Mutations in a minibinder against a CENP-V/GFA domain-containing protein

The target was a CENP-V/GFA domain-containing protein from Burkholderiales, possibly a single domain of it.

Target sequence: MNELPLHEGGCLCGAVRYRIEGEPLTSGLCHCASCRRASGAPAVAWLTVHRDRFDWLTGAPFSYRSSPGVLRTFCGQCGTPLTYRRAGEETLDVTTATLDAPQDYPPREDTWPEERLPWFPCLASEAGAARLG

Starting binder sequence: GNEHLSEEEIIERIQNYRDEAEILQEMLIDIIPPGELSIPNLKSLIQNVEDAIEEVEELSEDHDYEELEEILEMLQEMKEVLEYLIEIEEEAQ

The predicted pose of the binder on its target:
């Protein structure tokens, strides 16, 4: 019996929606400067899935080739960042916060921690602002 | 430039450009559903395709691999489809 649960998400305005089948591969929090500029957030939570487990359901996103082989998608109406994909990988990353149930996928690791803003997550982090790692 | 890349580095770049071309093709297919064509989205995607073409052409100037020609053909075909879609959408206005 093949039981692949479905997870849906989408942009702020609802023009672009997507679906993920099955369990994600990894869940992480990226601190790199490119993710910060692409989102306007101090860090971005990403859910990594196999590319063949992801489908666009409603609308079509805009895309931006941010570097050779890297394609970022976002909603052309409201700007919500949606996916990140790198050539040579069989996976793509989905912005965790745009899932309908993002609470189910807490990040389990930090990526690019050397680029972490010194005040993040110290604003209201667990165990207080003095601990960063 | 590219003329100093090792054979292993060239092969890796070729594989990455092939994968990127496939990604761009998937994006094109996702845009095509009737009634959802957006001229700004089509123009954004054609720019992504044109940038990839330019990079593959630059690599092919110094390296004579048949696979680079195949990738260029794929990218050029996508550009032609995008130009056609833009044209018919503009004429329908």
């Amino acid at each position: 019996m093949n039981e692949l649960p479905l997870h849906e998400g989408g942009c702020l305005c609802g023009a672009v929606r997507y679906r993920i089948e099955g369990e994600p591969l990894t869940s992480g929090l990226c601190h790199c400067a490119s993710c910060r500029r692409a989102s306007g957030a101090p860090a971005v939570a990403w859910l990594t899935v196999h590319r063949d487990r992801f489908d666009w359901l409603t609308g079509a996103p805009f895309s931006y080739r941010s570097s050779p082989g890297v394609l970022r998608t976002f909603c052309g109406q409201c700007g919500t960042p949606l996916t990140y994909r790198r050539a040579g990988e069989e996976t793509l990353d989905v912005t965790t916060a745009t899932l309908d149930a993002p609470q189910d996928y807490p990040p389990r690791e930090d990526t690019w921690p050397e680029e972490r803003l010194p005040w993040f997550p110290c604003l209201a982090s667990e165990a207080g602002a003095a601990r960063l790692g | 430039g590219n003329e100093h890349l090792s054979e292993e580095e060239i092969i890796e770049r070729i594989q990455n450009y092939r994968d990127e071309a496939e990604i761009l093709q998937e994006m094109l297919i996702d845009i095509i559903p009737p009634g959802e064509l957006s001229i700004p989205n089509l123009k954004s995607l054609i720019q992504n395709v044109e940038d990839a073409i330019e990079e593959v052409e630059e690599l092919s100037e110094d390296h004579d691999y048949e696979e680079l020609e195949e990738i260029l053909e794929m990218l050029q075909e996508m550009k032609e489809v995008l130009e056609y879609l833009i044209e018919i959408e503009e004429e329908a206005q």

All structures and binding effects described here, however plausible, were predicted rather than measured.

(1) The S44→Q variant was predicted to be a much stronger binder than the starting design. In binder helix 2, serine had formed a hydrogen bond with the backbone of target S63, whereas the longer glutamine only grazed target S63 and Y64. These contacts did not explain the gain. The design became the template, meaning the best design so far, on which subsequent mutations were made.

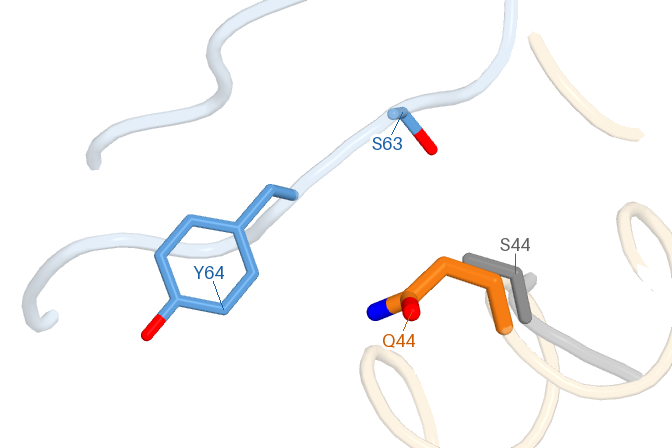
S44→Q beside target S63 and Y64, with the old side chain in gray, the new one in orange and target residues in blue. Dashes in these pictures mark polar contacts in a single prediction; the text goes by what most predictions agree on, which may be fewer bonds.

(2) With D51→Q, modelled binding held steady. Aspartate at this helix 2 position had rested against target R65, and glutamine did the same. An acid might be expected to suit an arginine neighbour, but this one had formed no salt bridge, which may explain why its charge was dispensable. The template was unchanged.

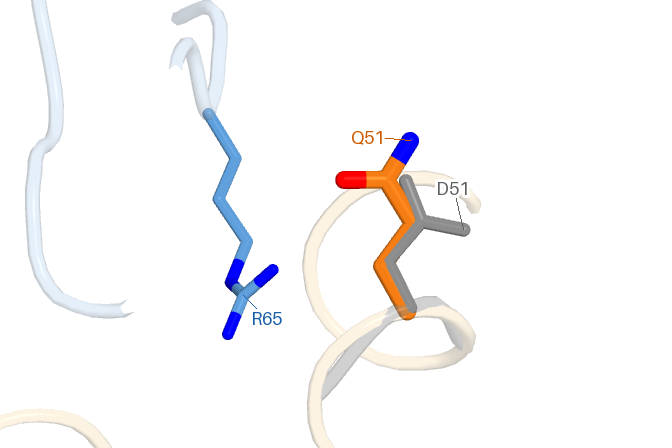
D51→Q with target R65.

(3) Following E20→I, the target was predicted to be bound far worse than by the template. The glutamate, in binder helix 1, had lain against target R65 and G69, forming a salt bridge with the arginine and a hydrogen bond with the glycine backbone. The variant could not be placed reliably on the target. Isoleucine can make neither polar interaction, a likely reason for the loss, and the template kept E20.

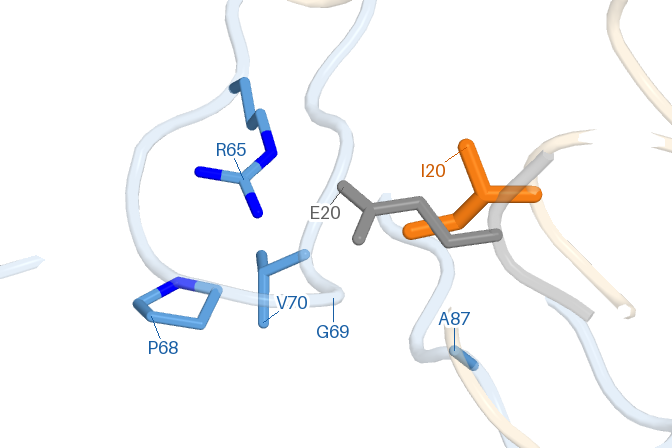
E20→I, overlaid on the earlier design's pose, with target R65, P68, G69, V70 and A87.

(4) For L24→M, predicted binding was essentially flat. Leucine in helix 1 had packed against target L71, while the more flexible methionine made only marginal contact with it. Both side chains are hydrophobic, and close packing from this position seemed not to be critical. Leucine was retained.

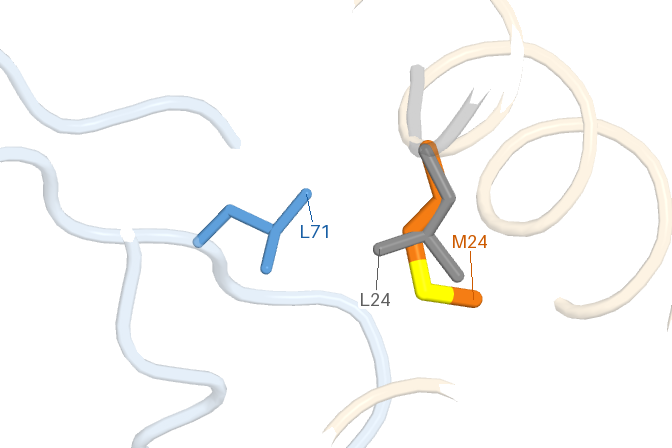
L24→M with target L71.

(5) The mutation L45→F tightened the binder's predicted grip on the target. Like the leucine before it, this helix 2 phenylalanine scarcely reached target S63. The new contacts lay elsewhere: binder D30 packed against target W56, binder A52 met target R65, and binder Q44 formed a hydrogen bond with the backbone of target S63. The larger ring may therefore have acted indirectly, by adjusting how the helices sat. This design, S44→Q + L45→F, became the template.

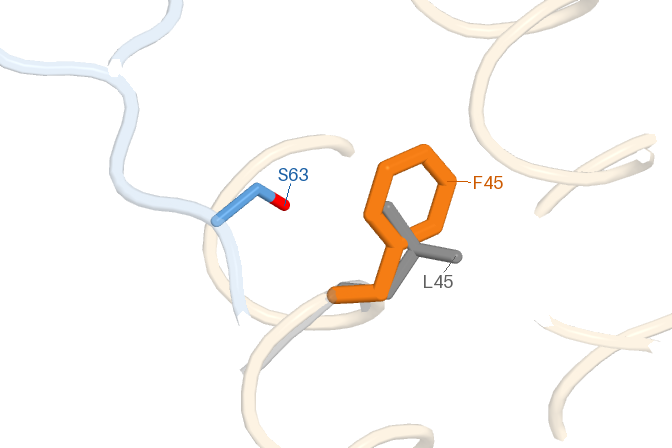
L45→F with target S63.

(6) The N48→F variant was a much weaker binder than the template in the prediction. From helix 2, asparagine had hydrogen-bonded to the backbone of target S63 and R65 and to the S63 side chain, while packing against target Y64 and R65. No dependable pose emerged with phenylalanine. A small amide is well suited to the exposed backbone of a strand, and the bulky ring, unable to replace its hydrogen bonds, probably did not fit. N48 was kept.

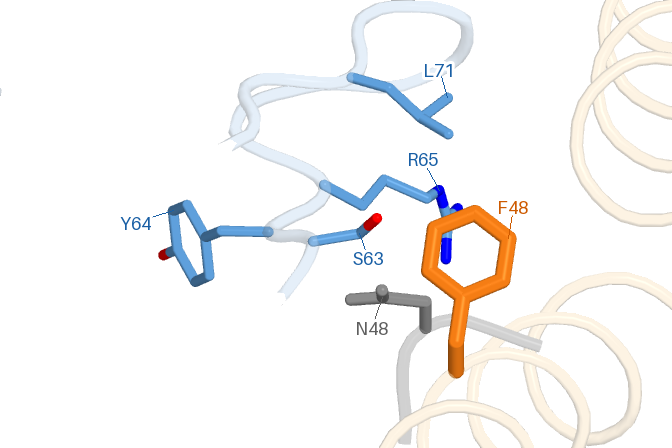
N48→F with target S63, Y64, R65 and L71.

(7) When E20→D was tried, modelled binding dropped sharply. Aspartate preserved the salt bridge with target R65 and the hydrogen bond to the backbone of target G69, though it packed against target P68 in place of G69. Farther along helix 1, binder D30 lost contact with target W56, and binder I31 with target A60. The shorter acid may have reached its partners only by shifting the helix, suggesting that length mattered as well as charge. The mutation was not kept.

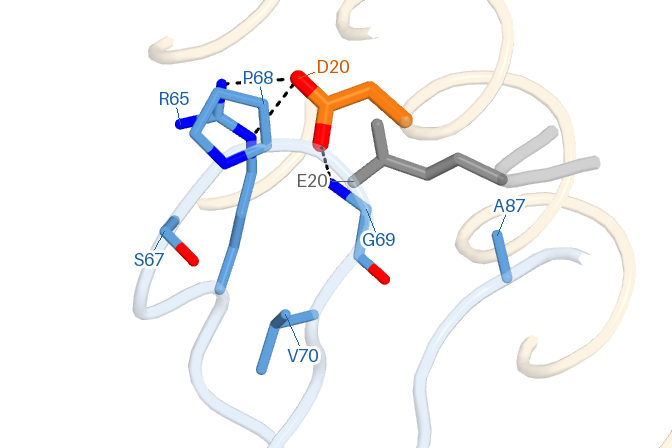
E20→D with target R65, S67, P68, G69, V70 and A87.

(8) After Q44→E, the target was expected to be bound far less well than by the template. In the template, this glutamine lay against target F62 and hydrogen-bonded to the backbone of target S63. The glutamate variant had no trustworthy pose. Glutamate is almost the same shape, but it is charged and cannot donate a hydrogen bond as glutamine and the original serine can. Either difference could have been costly beside the target strand. Q44 was retained.

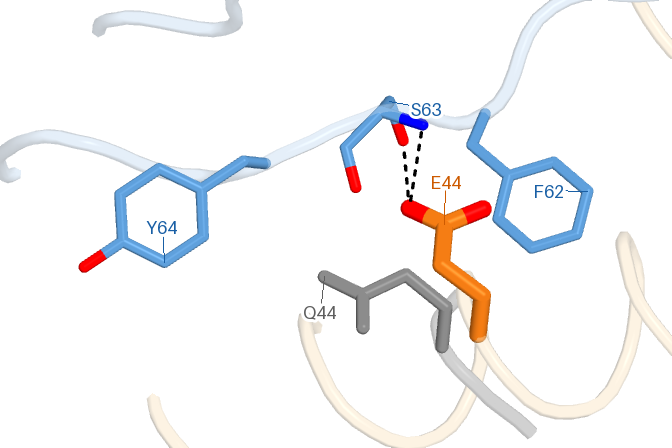
Q44→E with target F62, S63 and Y64.

(9) For I31→W, the prediction was a decline in binding. Isoleucine in helix 1 had touched target A60. Tryptophan instead lay against target W56 and P61, and the neighbouring binder D30 lost its own contact with W56. Aromatic rings often pack well against tryptophan and proline, but here the added bulk may have disturbed the existing fit. The template stayed as it was.

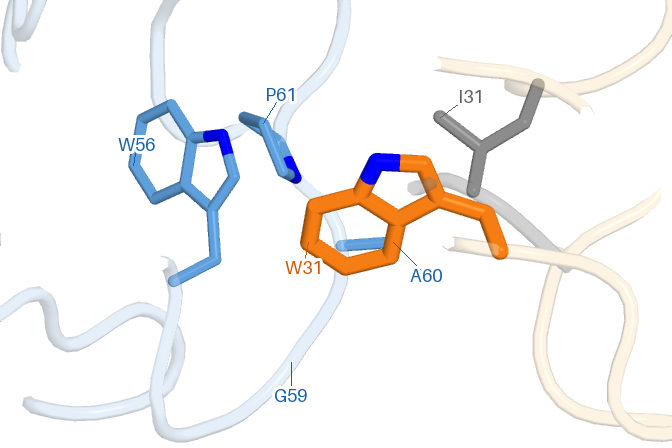
I31→W with target W56, G59, A60 and P61.

(10) The mutation E20→W greatly loosened the binder's predicted hold. Tryptophan removed the carboxylate that had engaged target R65 and the backbone of target G69, and the position of the binder became uncertain. Together with the isoleucine and aspartate results, this suggested that the site needed a negative charge at glutamate's reach, for which a large ring was no substitute. E20 was again kept.

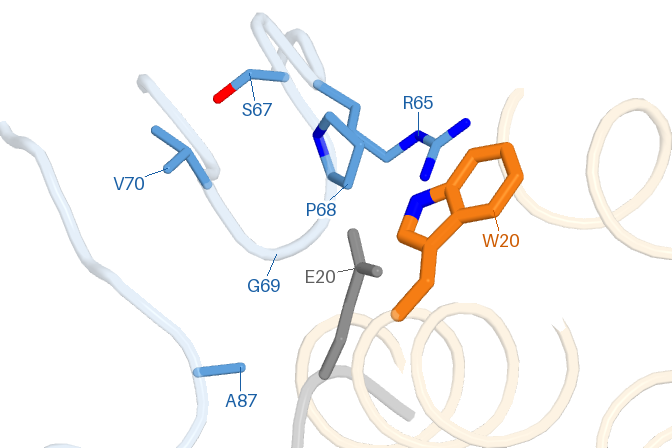
E20→W with target R65, S67, P68, G69, V70 and A87.

(11) The I23→M variant was predicted to bind more strongly than the template. Isoleucine in helix 1 had packed against target L71, R85 and A87. Methionine kept those contacts and extended to target G69 and V70, probably because its long, unbranched side chain followed the surface more closely. Elsewhere, binder M27 gained contact with target S63, and binder P33 replaced binder I31 against target A60. The design, I23→M + S44→Q + L45→F, became the template.

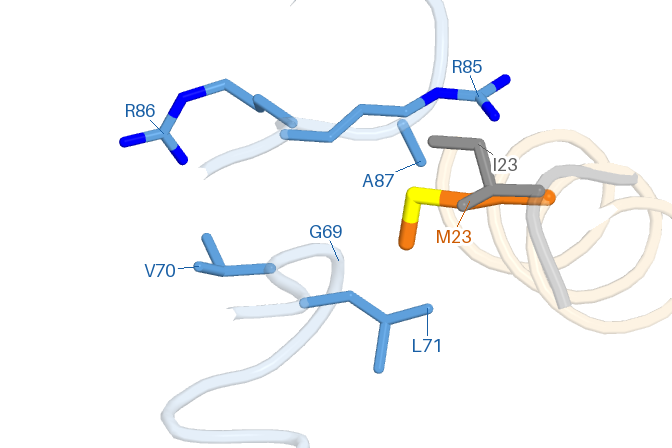
I23→M with target G69, V70, L71, R85, R86 and A87.

(12) With N48→Q, modelled binding fell. Glutamine packed along target S63, Y64 and R65 and kept the hydrogen bond to the R65 backbone, but it lost asparagine's hydrogen bonding to S63. Binder F45 settled against target S63, while binder M27 left that residue and binder P33 left target A60. The extra methylene probably put the amide out of register with the strand. The template kept asparagine.

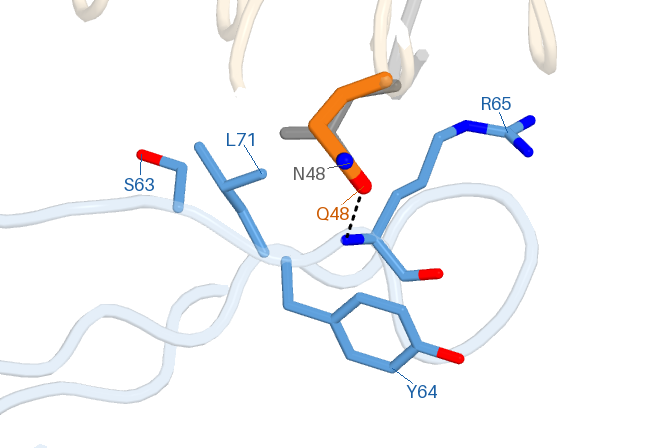
N48→Q with target S63, Y64, R65 and L71.

(13) Following N41→L, the target was predicted to be bound less well than by the template. This helix 2 asparagine had hydrogen-bonded to the backbone of target P61 and rested against target F62. Leucine, similar in size but nonpolar, packed against target A60 and F62 without the hydrogen bond. Binder I31 gained contact with target P61, but binder M27, D30 and P33 parted from target S63, W56 and A60, respectively. The new packing apparently did not compensate, and N41 was retained.

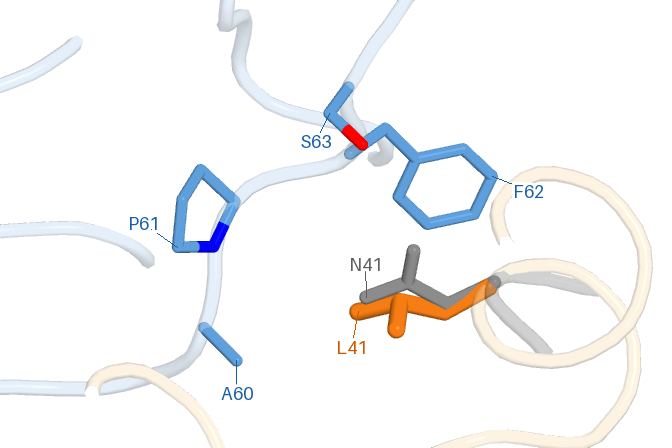
N41→L with target A60, P61, F62 and S63.

(14) For E20→D, now made on the template carrying M23, predicted binding was down by a wide margin. This time no reliable pose was obtained, so it was unclear whether aspartate could still reach glutamate's partners, target R65 and G69. The result agreed with design 7 and suggested that better packing nearby did not make up for a shorter acid. The template was unchanged.

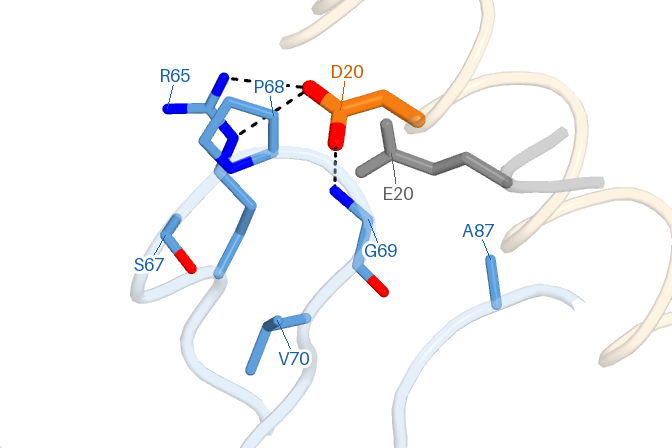
E20→D with target R65, S67, P68, G69, V70 and A87.

(15) The mutation E26→D left the binder's predicted grip as it was. Glutamate in helix 1 had formed salt bridges with target R51 and R85, and aspartate did likewise. In contrast to binder position 20, this site tolerated the shorter acid, perhaps because the long, flexible arginines could adjust to meet it. With no gain, the template kept E26.

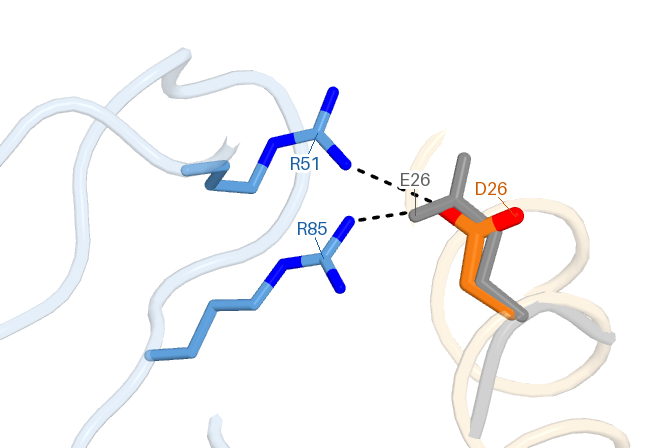
E26→D with target R51 and R85.

(16) The D30→F variant was no different from the template in predicted binding. Phenylalanine packed against target W56, as this helix 1 aspartate had done. An aromatic partner could suit the tryptophan, but binder M27 lost contact with target S63, and binder P33 with target A60, which may have offset any benefit. The mutation was not carried forward.

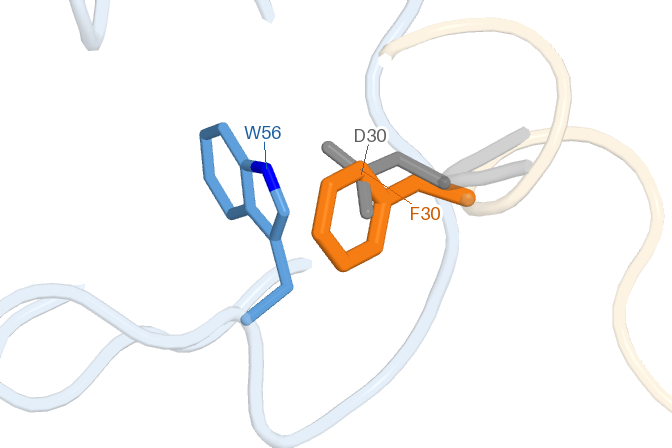
D30→F with target W56.

(17) When A52→V was tried, modelled binding stayed about level. Alanine in helix 2 had only brushed target R65 in this template, whereas the larger valine packed against it. At the same time, binder M23 withdrew from target G69 and V70. The added contact may thus have been balanced by poorer packing from helix 1. Alanine was retained.

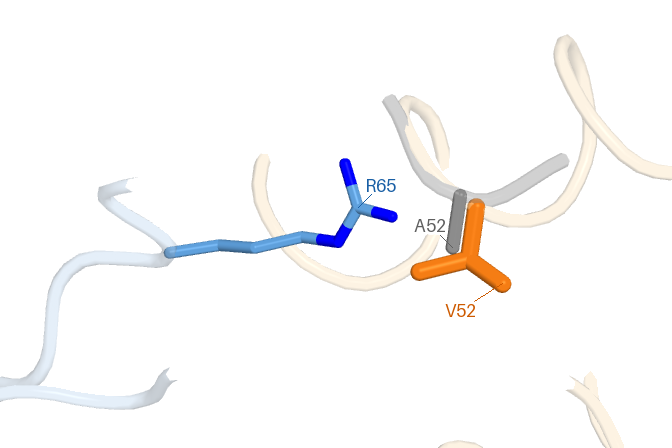
A52→V with target R65.

(18) After N41→Q, the target was expected to be bound much more weakly than by the template. Glutamine kept the hydrogen bond to the backbone of target P61 and the contact with target F62, and it added a hydrogen bond to the backbone of target A60. However, binder M23, M27 and D30 lost contact with target V70, T73 and W56, respectively. The longer amide may have displaced helix 1. Together with the leucine result, this suggested that both the length and the polarity of asparagine mattered, and N41 was kept.

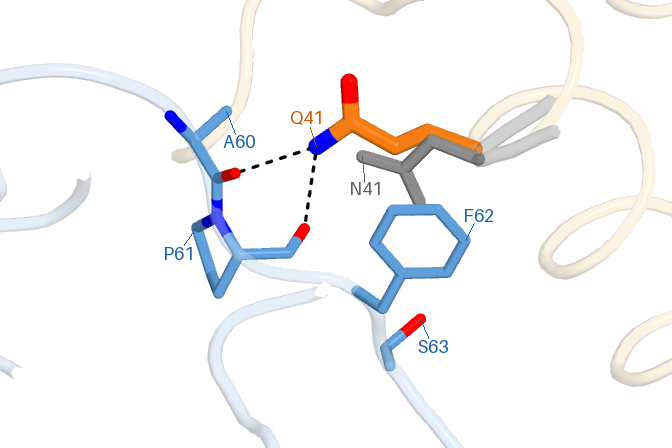
N41→Q with target A60, P61, F62 and S63.

The best design overall was design 11, carrying I23→M + S44→Q + L45→F. It was predicted to bind far better than the starting design, and its interface was modelled with confidence.

Final binder sequence: GNEHLSEEEIIERIQNYRDEAEMLQEMLIDIIPPGELSIPNLKQFIQNVEDAIEEVEELSEDHDYEELEEILEMLQEMKEVLEYLIEIEEEAQ

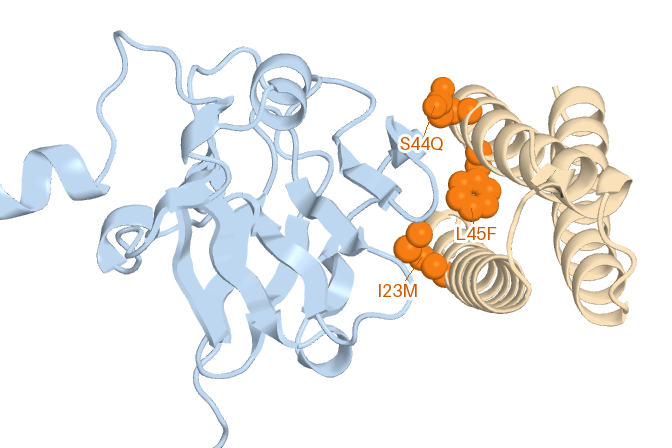
The whole final complex, with the target in pale blue, the binder in pale orange and the side chains that differ from the start as orange spheres.

The predictions favored a binder that met the target's P61 to R65 stretch with neutral amides of the right length from helix 2. These were asparagine at binder position 41 for the target P61 backbone, glutamine at 44 for the target S63 backbone, and asparagine at 48 for target S63 and R65. Phenylalanine was preferred to leucine at binder position 45, probably for an indirect reason.

On helix 1, they favored glutamate at binder position 20, engaging target R65 and the G69 backbone, and a flexible hydrophobic methionine at 23, spanning target G69 to L71, R85 and A87. Either acid served at binder position 26, opposite target R51 and R85. Binder D19, M27, P33, P40 and E55 also contacted the target, but their preferences were untested. Binder positions 24, 30, 51 and 52 tolerated the mutations tried without benefiting from them.

The changes to avoid, according to the predictions, were shortening binder E20 or making it hydrophobic, lengthening binder N41 or N48 or making either nonpolar, and placing an acid at binder position 44 or tryptophan at 31. A new local contact was not enough to improve predicted binding, and it often came with losses elsewhere along the interface.